The target is an anti-sigma factor antagonist from a Paracoccaceae bacterium: MDINATKEGNILISKPLGRLDGTNSRDFEENLKSQLNDDIQNLIIDLEDLVYISSAGLRAILLLAKTLNSKGQKLVLCSLSDQIMEVFEISGFNKVISIHSDRASAISSMG

The starting binder is a nanobody: QVQLVESGGGLVQPGGSLRLSCVDSRSFSGFSIMNWYRQAPGKERELVAALIGRGITDYADSVKGRFTISRDNAKNTVYLQMRDLKPEDTAVYYCNLVDILGTGDSPWGQGTQVTVSS

The site is mostly helical. Target Arg59 hydrogen-bonds to binder Asn35 and Tyr37, CDR2 lies against target Ser55, Leu58, Ile90 and Ser91, and CDR1 and CDR3 cover target Leu62, Lys66, Phe93 and Val96. Numbering is sequential along each chain, with no antibody scheme. All structures and effects on binding are computed rather than measured. Each mutant is made from the running best and compared with it, and every mutation is in the binder.

Problem: Do leucine in place of Ile56, leucine in place of Ile100 and glutamate in place of Gly104 help or harm binding?

Solution: They are predicted to help, and this becomes the running best. Leu100 keeps the packing on target Leu62 and Phe93, and Glu104 keeps a backbone hydrogen bond to target Lys66. Leu56 sits more loosely than isoleucine did, so the contacts do not explain the gain.

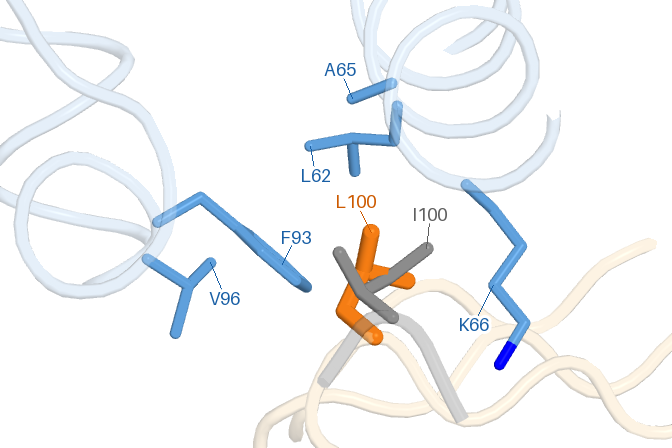
Leucine in place of Ile100 near target Leu62 and Phe93, with the old side chain gray, the new one orange and target residues blue. Here and below, any dashes link polar atoms that lie close in one sampled model; some don't hold up in repeat predictions, and the text doesn't count them.

Problem: With glutamate in place of Val98, valine in place of Leu100 and glycine in place of Thr103, is affinity likely to rise or fall?

Solution: It is predicted to fall sharply. Glu98 gains a salt bridge to target Lys66, but three CDR3 backbone hydrogen bonds to that lysine disappear, and Val100 leaves target Leu62. A charge beside hydrophobic target Leu63 may cost more than the bridge repays.

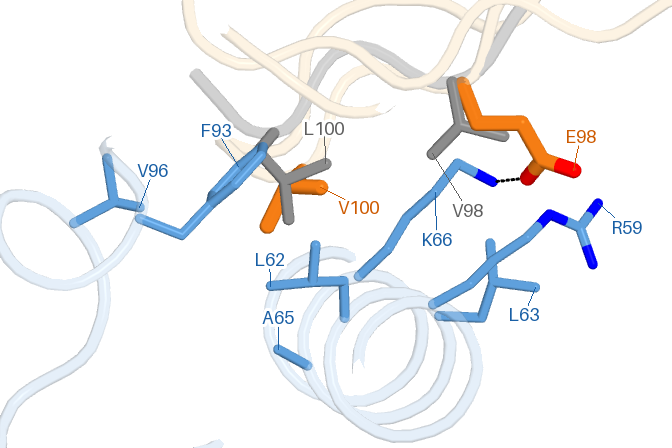
Valine in place of Leu100 and glutamate in place of Val98, near target Leu63, Lys66 and Phe93.

Problem: What is the expected outcome of isoleucine in place of Phe31, valine in place of Ile52 and proline in place of Gly102?

Solution: Probably diminished binding. Ile31 still packs on target Phe93 and Val96, but the shorter Val52 trades target Ser55 and Phe93 for Leu58. Pro102, which has no backbone NH, loses glycine's hydrogen bond to target Lys66.

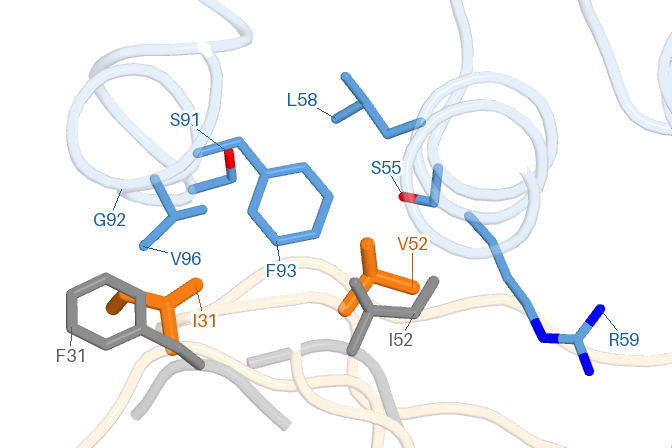
Valine in place of Ile52 and isoleucine in place of Phe31, near target Leu58, Arg59 and Phe93.

Problem: Do serine in place of Phe31, tyrosine in place of Asp58 and valine in place of Leu100 leave binding intact?

Solution: Yes, and predicted binding improves, making this the running best. Ser31 retains only target Val96, Val100 packs only on target Phe93, and Tyr58 rests on target Ala56 as aspartate did. Elsewhere, binder Arg54 gains a backbone hydrogen bond to target Ser91, and binder Leu56 settles against target Ser55 and Leu58. A better-seated CDR2 may outweigh the lost packing.

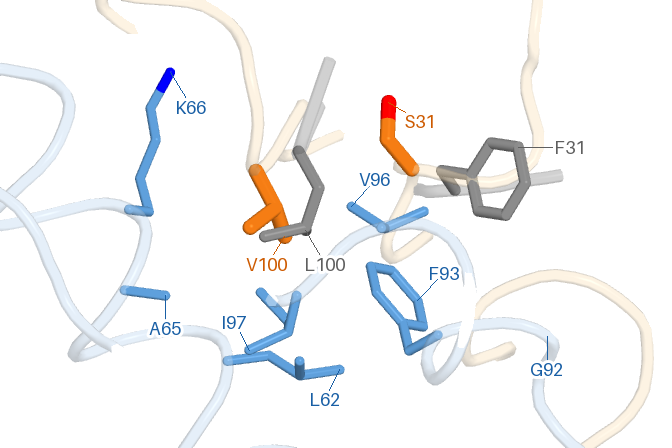
Valine in place of Leu100 and serine in place of Phe31, near target Leu62, Phe93 and Val96.

Problem: Is binding helped or harmed by valine in place of Ile33, valine in place of Ile52 and alanine in place of Leu56?

Solution: It is badly harmed, by prediction. Val33 keeps target Arg59 and Leu62, and Val52 shifts toward target Leu58 and Arg59. Ala56 only grazes the patch that leucine covered, losing target Leu58 and Ile90, which suggests it is too small.

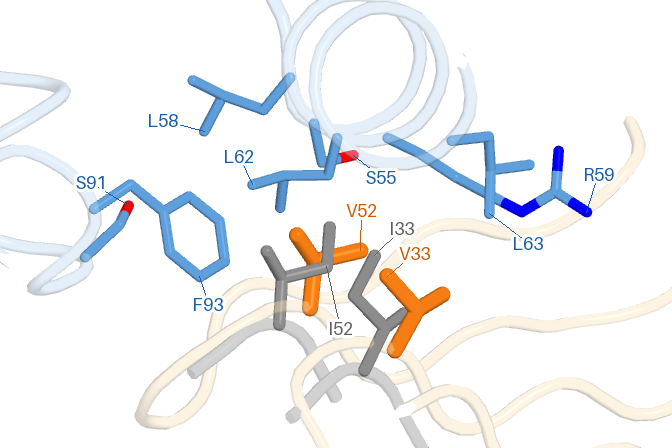
Valine in place of both Ile52 and Ile33, near target Leu58, Arg59 and Leu62.

Problem: Is a mutant with tyrosine in place of Ile33, alanine in place of Leu56 and isoleucine in place of Val100 likely to gain or lose affinity?

Solution: It is predicted to lose a great deal, and its placement becomes uncertain. Tyrosine may crowd target Arg59 and Leu62, where Ile33 packed, while Ala56 again removes hydrophobic bulk. Ile100, present in the starting binder, is a weaker suspect.

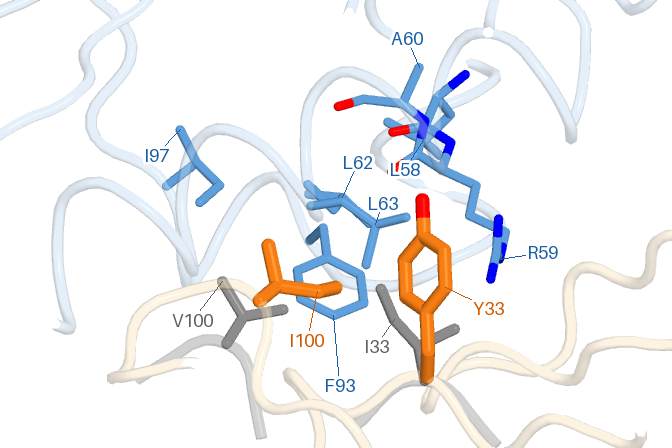
Isoleucine in place of Val100 and tyrosine in place of Ile33, laid onto the earlier pose near target Arg59, Leu62 and Phe93.

Problem: What should be expected from histidine in place of Ile52, histidine in place of Val100 and glutamate in place of Thr103?

Solution: Probably much weaker binding, with no reliable pose. Ile52 and Val100 both packed on target Phe93, and Thr103 on target Ser70. Polar imidazole rings may be poor substitutes for aliphatic side chains around the phenylalanine.

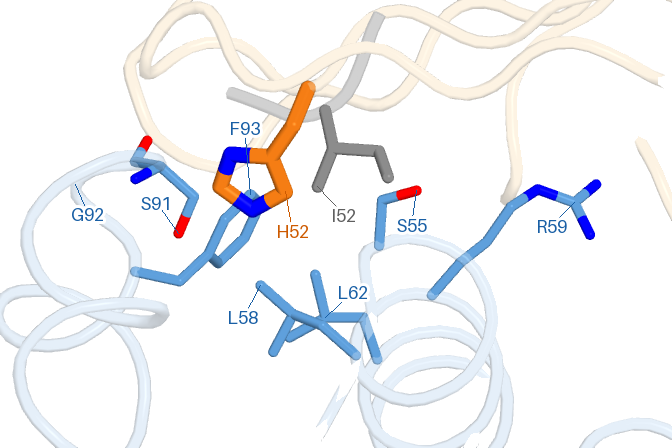
Histidine in place of Ile52, laid onto the earlier pose near target Ser55 and Phe93.

Problem: Does binding hold with isoleucine in place of Ser32, lysine in place of Leu56 and glutamate in place of Gly102?

Solution: No, predicted binding is severely impaired. Ile32 only brushes target Phe93, as serine did, and Glu102 keeps the backbone hydrogen bonds to target Lys66 and Asn69. Lys56 still packs on target Leu58, Ile90 and Ser91. With so few contacts lost, one possible cause is its charge on a largely hydrophobic patch.

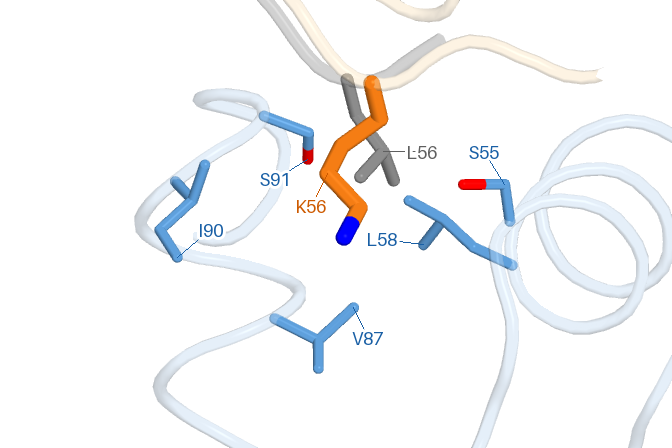
Lysine in place of Leu56, near target Leu58, Ile90 and Ser91.

Problem: Do serine in place of Asn35, aspartate in place of Gly55 and proline in place of Leu101 help or harm?

Solution: They are predicted to harm greatly, leaving no dependable pose. Serine may be too short for Asn35's hydrogen bond to target Arg59, and aspartate brings charge near target Ile90. Proline could disturb the loop where Leu101 met target Asn69 and Val96.

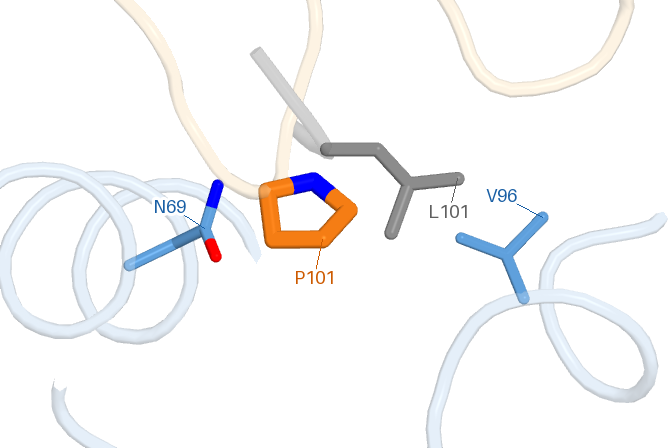
Proline in place of Leu101, laid onto the earlier pose near target Asn69 and Val96.

Problem: Is affinity likely to be gained or lost with lysine in place of Arg54, glycine in place of Thr103 and glutamate in place of Asp105?

Solution: A gain is predicted, and this becomes the running best. Lys54 keeps the backbone bond to target Ser91, while Gly103 gives up packing on target Ser70. Asp105 had no steady partner, but the longer Glu105 forms a salt bridge with target Lys66. This plausibly offsets the loss of three CDR3 backbone hydrogen bonds.

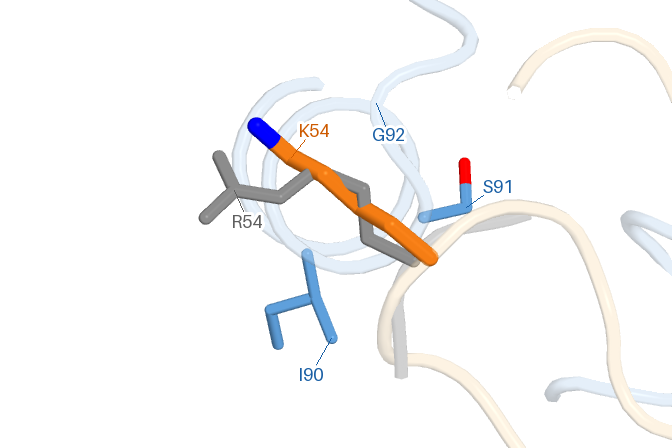
Lysine in place of Arg54, near target Ile90, Ser91 and Gly92.

Problem: What is the expected result of tyrosine in place of Ser32, tryptophan in place of Tyr58 and leucine in place of Gly103?

Solution: Probably greatly diminished binding. The larger rings find no new partners. Leu103 packs on target Asn69, but binder Val100 loses its backbone bond to that residue and the Glu105 salt bridge breaks. Added bulk may displace CDR3.

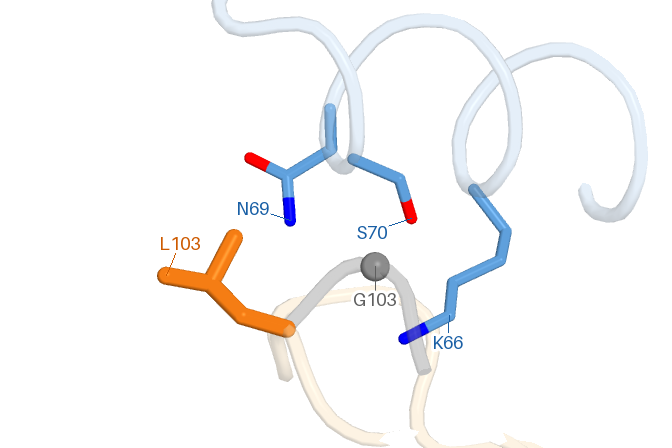
Leucine in place of Gly103, near target Lys66, Asn69 and Ser70.

Problem: Is binding left intact by serine in place of Gly53, serine in place of Leu56 and aspartate in place of Val100?

Solution: No, predicted binding drops steeply and the pose is unresolved. Gly53 lay near target Ser91 and Phe93, Leu56 covered target Leu58 and Ile90, and Val100 packed on target Phe93. Turning two hydrophobic contacts polar is a likely cause.

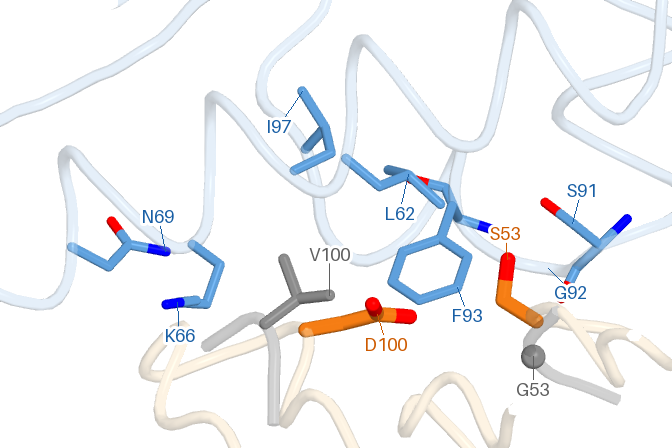
Aspartate in place of Val100 and serine in place of Gly53, laid onto the earlier pose near target Ser91 and Phe93.

Problem: Do aspartate in place of Asn35, threonine in place of Gly55 and serine in place of Gly103 help or harm binding?

Solution: Severe harm is predicted. Asp35 turns the hydrogen bond with target Arg59 into a salt bridge, but binder Glu105 loses its own, and binder Leu56 slips off target Ser55. Thr55 and Ser103 make only glancing contact, so the glycines may matter for loop shape.

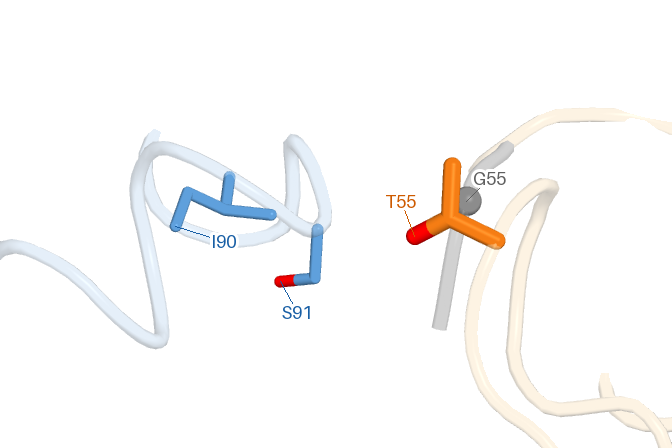
Threonine in place of Gly55, near target Ile90 and Ser91.

Problem: With glutamate in place of Ser31, glutamine in place of Asn35 and tryptophan in place of Leu101, is a gain or loss of affinity likely?

Solution: A large loss is predicted. Glu31 stays on target Val96, Gln35 still bonds to target Arg59, and Trp101 extends from target Val96 to Phe93 and Ile97. However, Val100's backbone bond and Glu105's salt bridge vanish, so the extra packing may come at the expense of CDR3's fit.

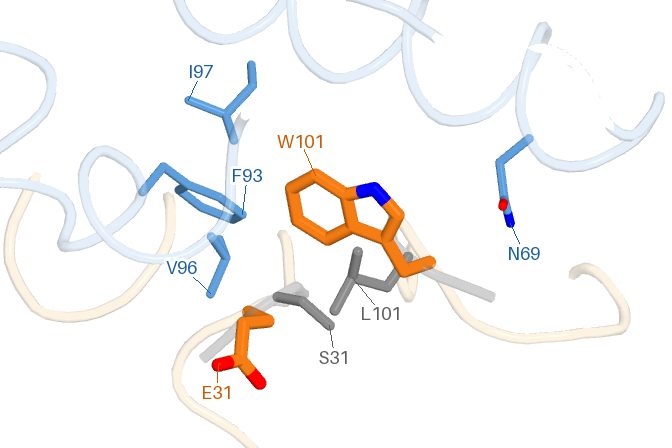
Tryptophan in place of Leu101 and glutamate in place of Ser31, near target Phe93, Val96 and Ile97.

Problem: What outcome is expected from threonine in place of Ser31, glutamate in place of Val98 and serine in place of Gly103?

Solution: Probably far weaker binding. Thr31 adds packing on target Phe93, and Ser103 just grazes target Ser70. Glu98 pairs with target Lys66 while Glu105 lets go, apparently exchanging one salt bridge for another and again placing charge by target Leu63.

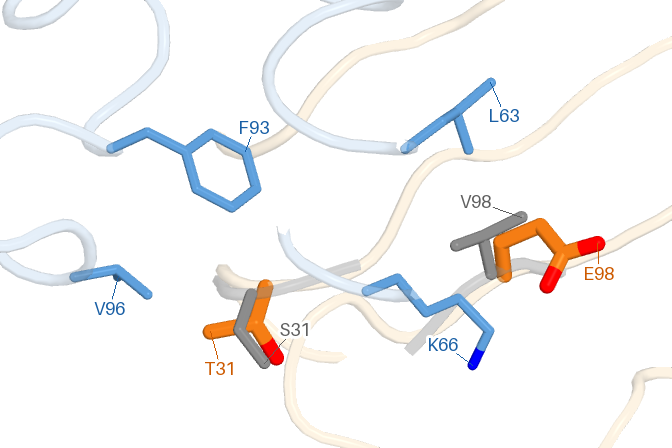
Glutamate in place of Val98 and threonine in place of Ser31, near target Leu63, Lys66 and Phe93.

Problem: Do leucine in place of Gly55, glutamine in place of Tyr58 and asparagine in place of Gly103 preserve binding?

Solution: No, predicted binding suffers heavily, and the binder adopts a different pose. Gln58 hydrogen-bonds to the backbone of target Ile53 and Ser55, Asn103 packs on target Leu62 and Lys66, and Leu55 has no steady partner. Replacing both glycines may disfavor the earlier arrangement.

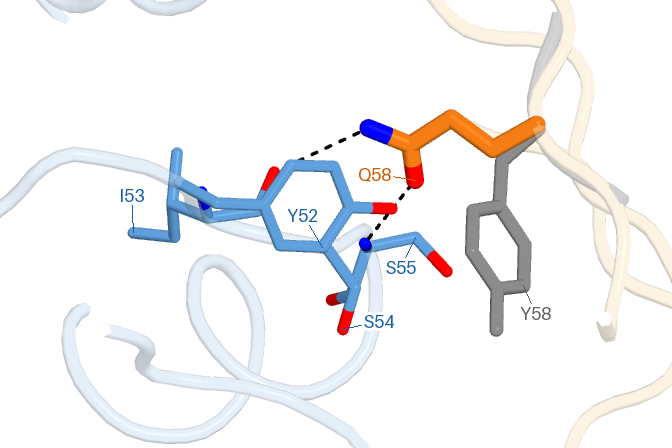
Glutamine in place of Tyr58 near target Ile53, Ser54 and Ser55, with the old binder laid onto the new pose.

Problem: Is binding helped or harmed by isoleucine in place of Ser31, arginine in place of Val100 and glutamate in place of Gly103?

Solution: It is predicted to be greatly harmed, with no trustworthy placement. Arginine puts a long, charged side chain where valine packed on target Phe93, a plausible mismatch, though the other mutations may contribute.

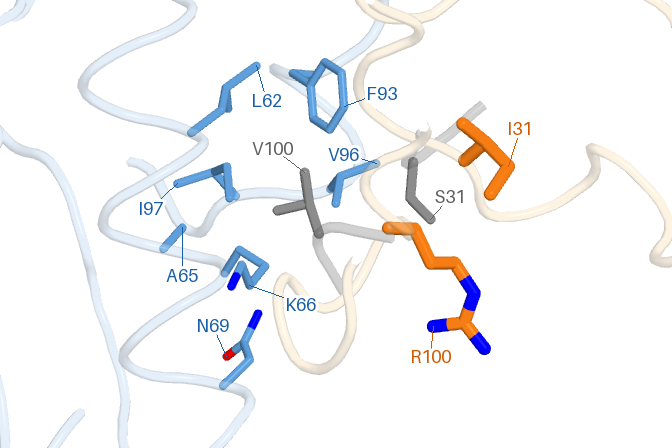
Arginine in place of Val100 and isoleucine in place of Ser31, laid onto the earlier pose near target Phe93 and Val96.

The overall best carries Ser31, Lys54, Leu56, Tyr58, Val100, Gly103, Glu104 and Glu105. It is confidently posed and predicted to bind far better than the starting binder: QVQLVESGGGLVQPGGSLRLSCVDSRSFSGSSIMNWYRQAPGKERELVAALIGKGLTYYADSVKGRFTISRDNAKNTVYLQMRDLKPEDTAVYYCNLVDVLGGEESPWGQGTQVTVSS

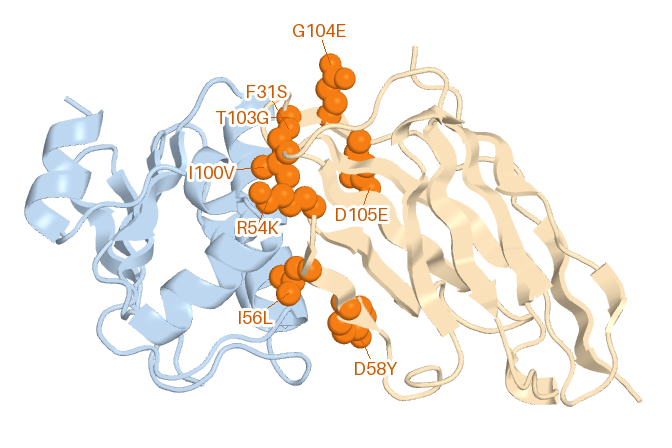
The final complex, with the target pale blue, the binder pale orange and side chains that differ from the start as orange spheres.

Because mutations always come in threes, their individual effects remain inferences. The predictions favor medium aliphatic side chains on the target's hydrophobic surface: binder Ile33 on Leu62, Ile52 and Val100 on Phe93, Leu56 on Leu58 and Ile90, Val98 on Leu63, and Leu101 on Val96. They favor keeping binder Asn35 and Tyr37 as partners for target Arg59, backbone hydrogen bonds to target Ser55, Asn69 and Ser91, and a glutamate reaching target Lys66 from binder position 105.

They disfavor charge at binder positions 56, 98 and 100, shrinking positions 52 or 56, proline at 101 or 102, and replacing Gly55 or adding bulk to Gly103. An extra salt bridge or a larger ring is not enough if the surrounding loop loses its fit.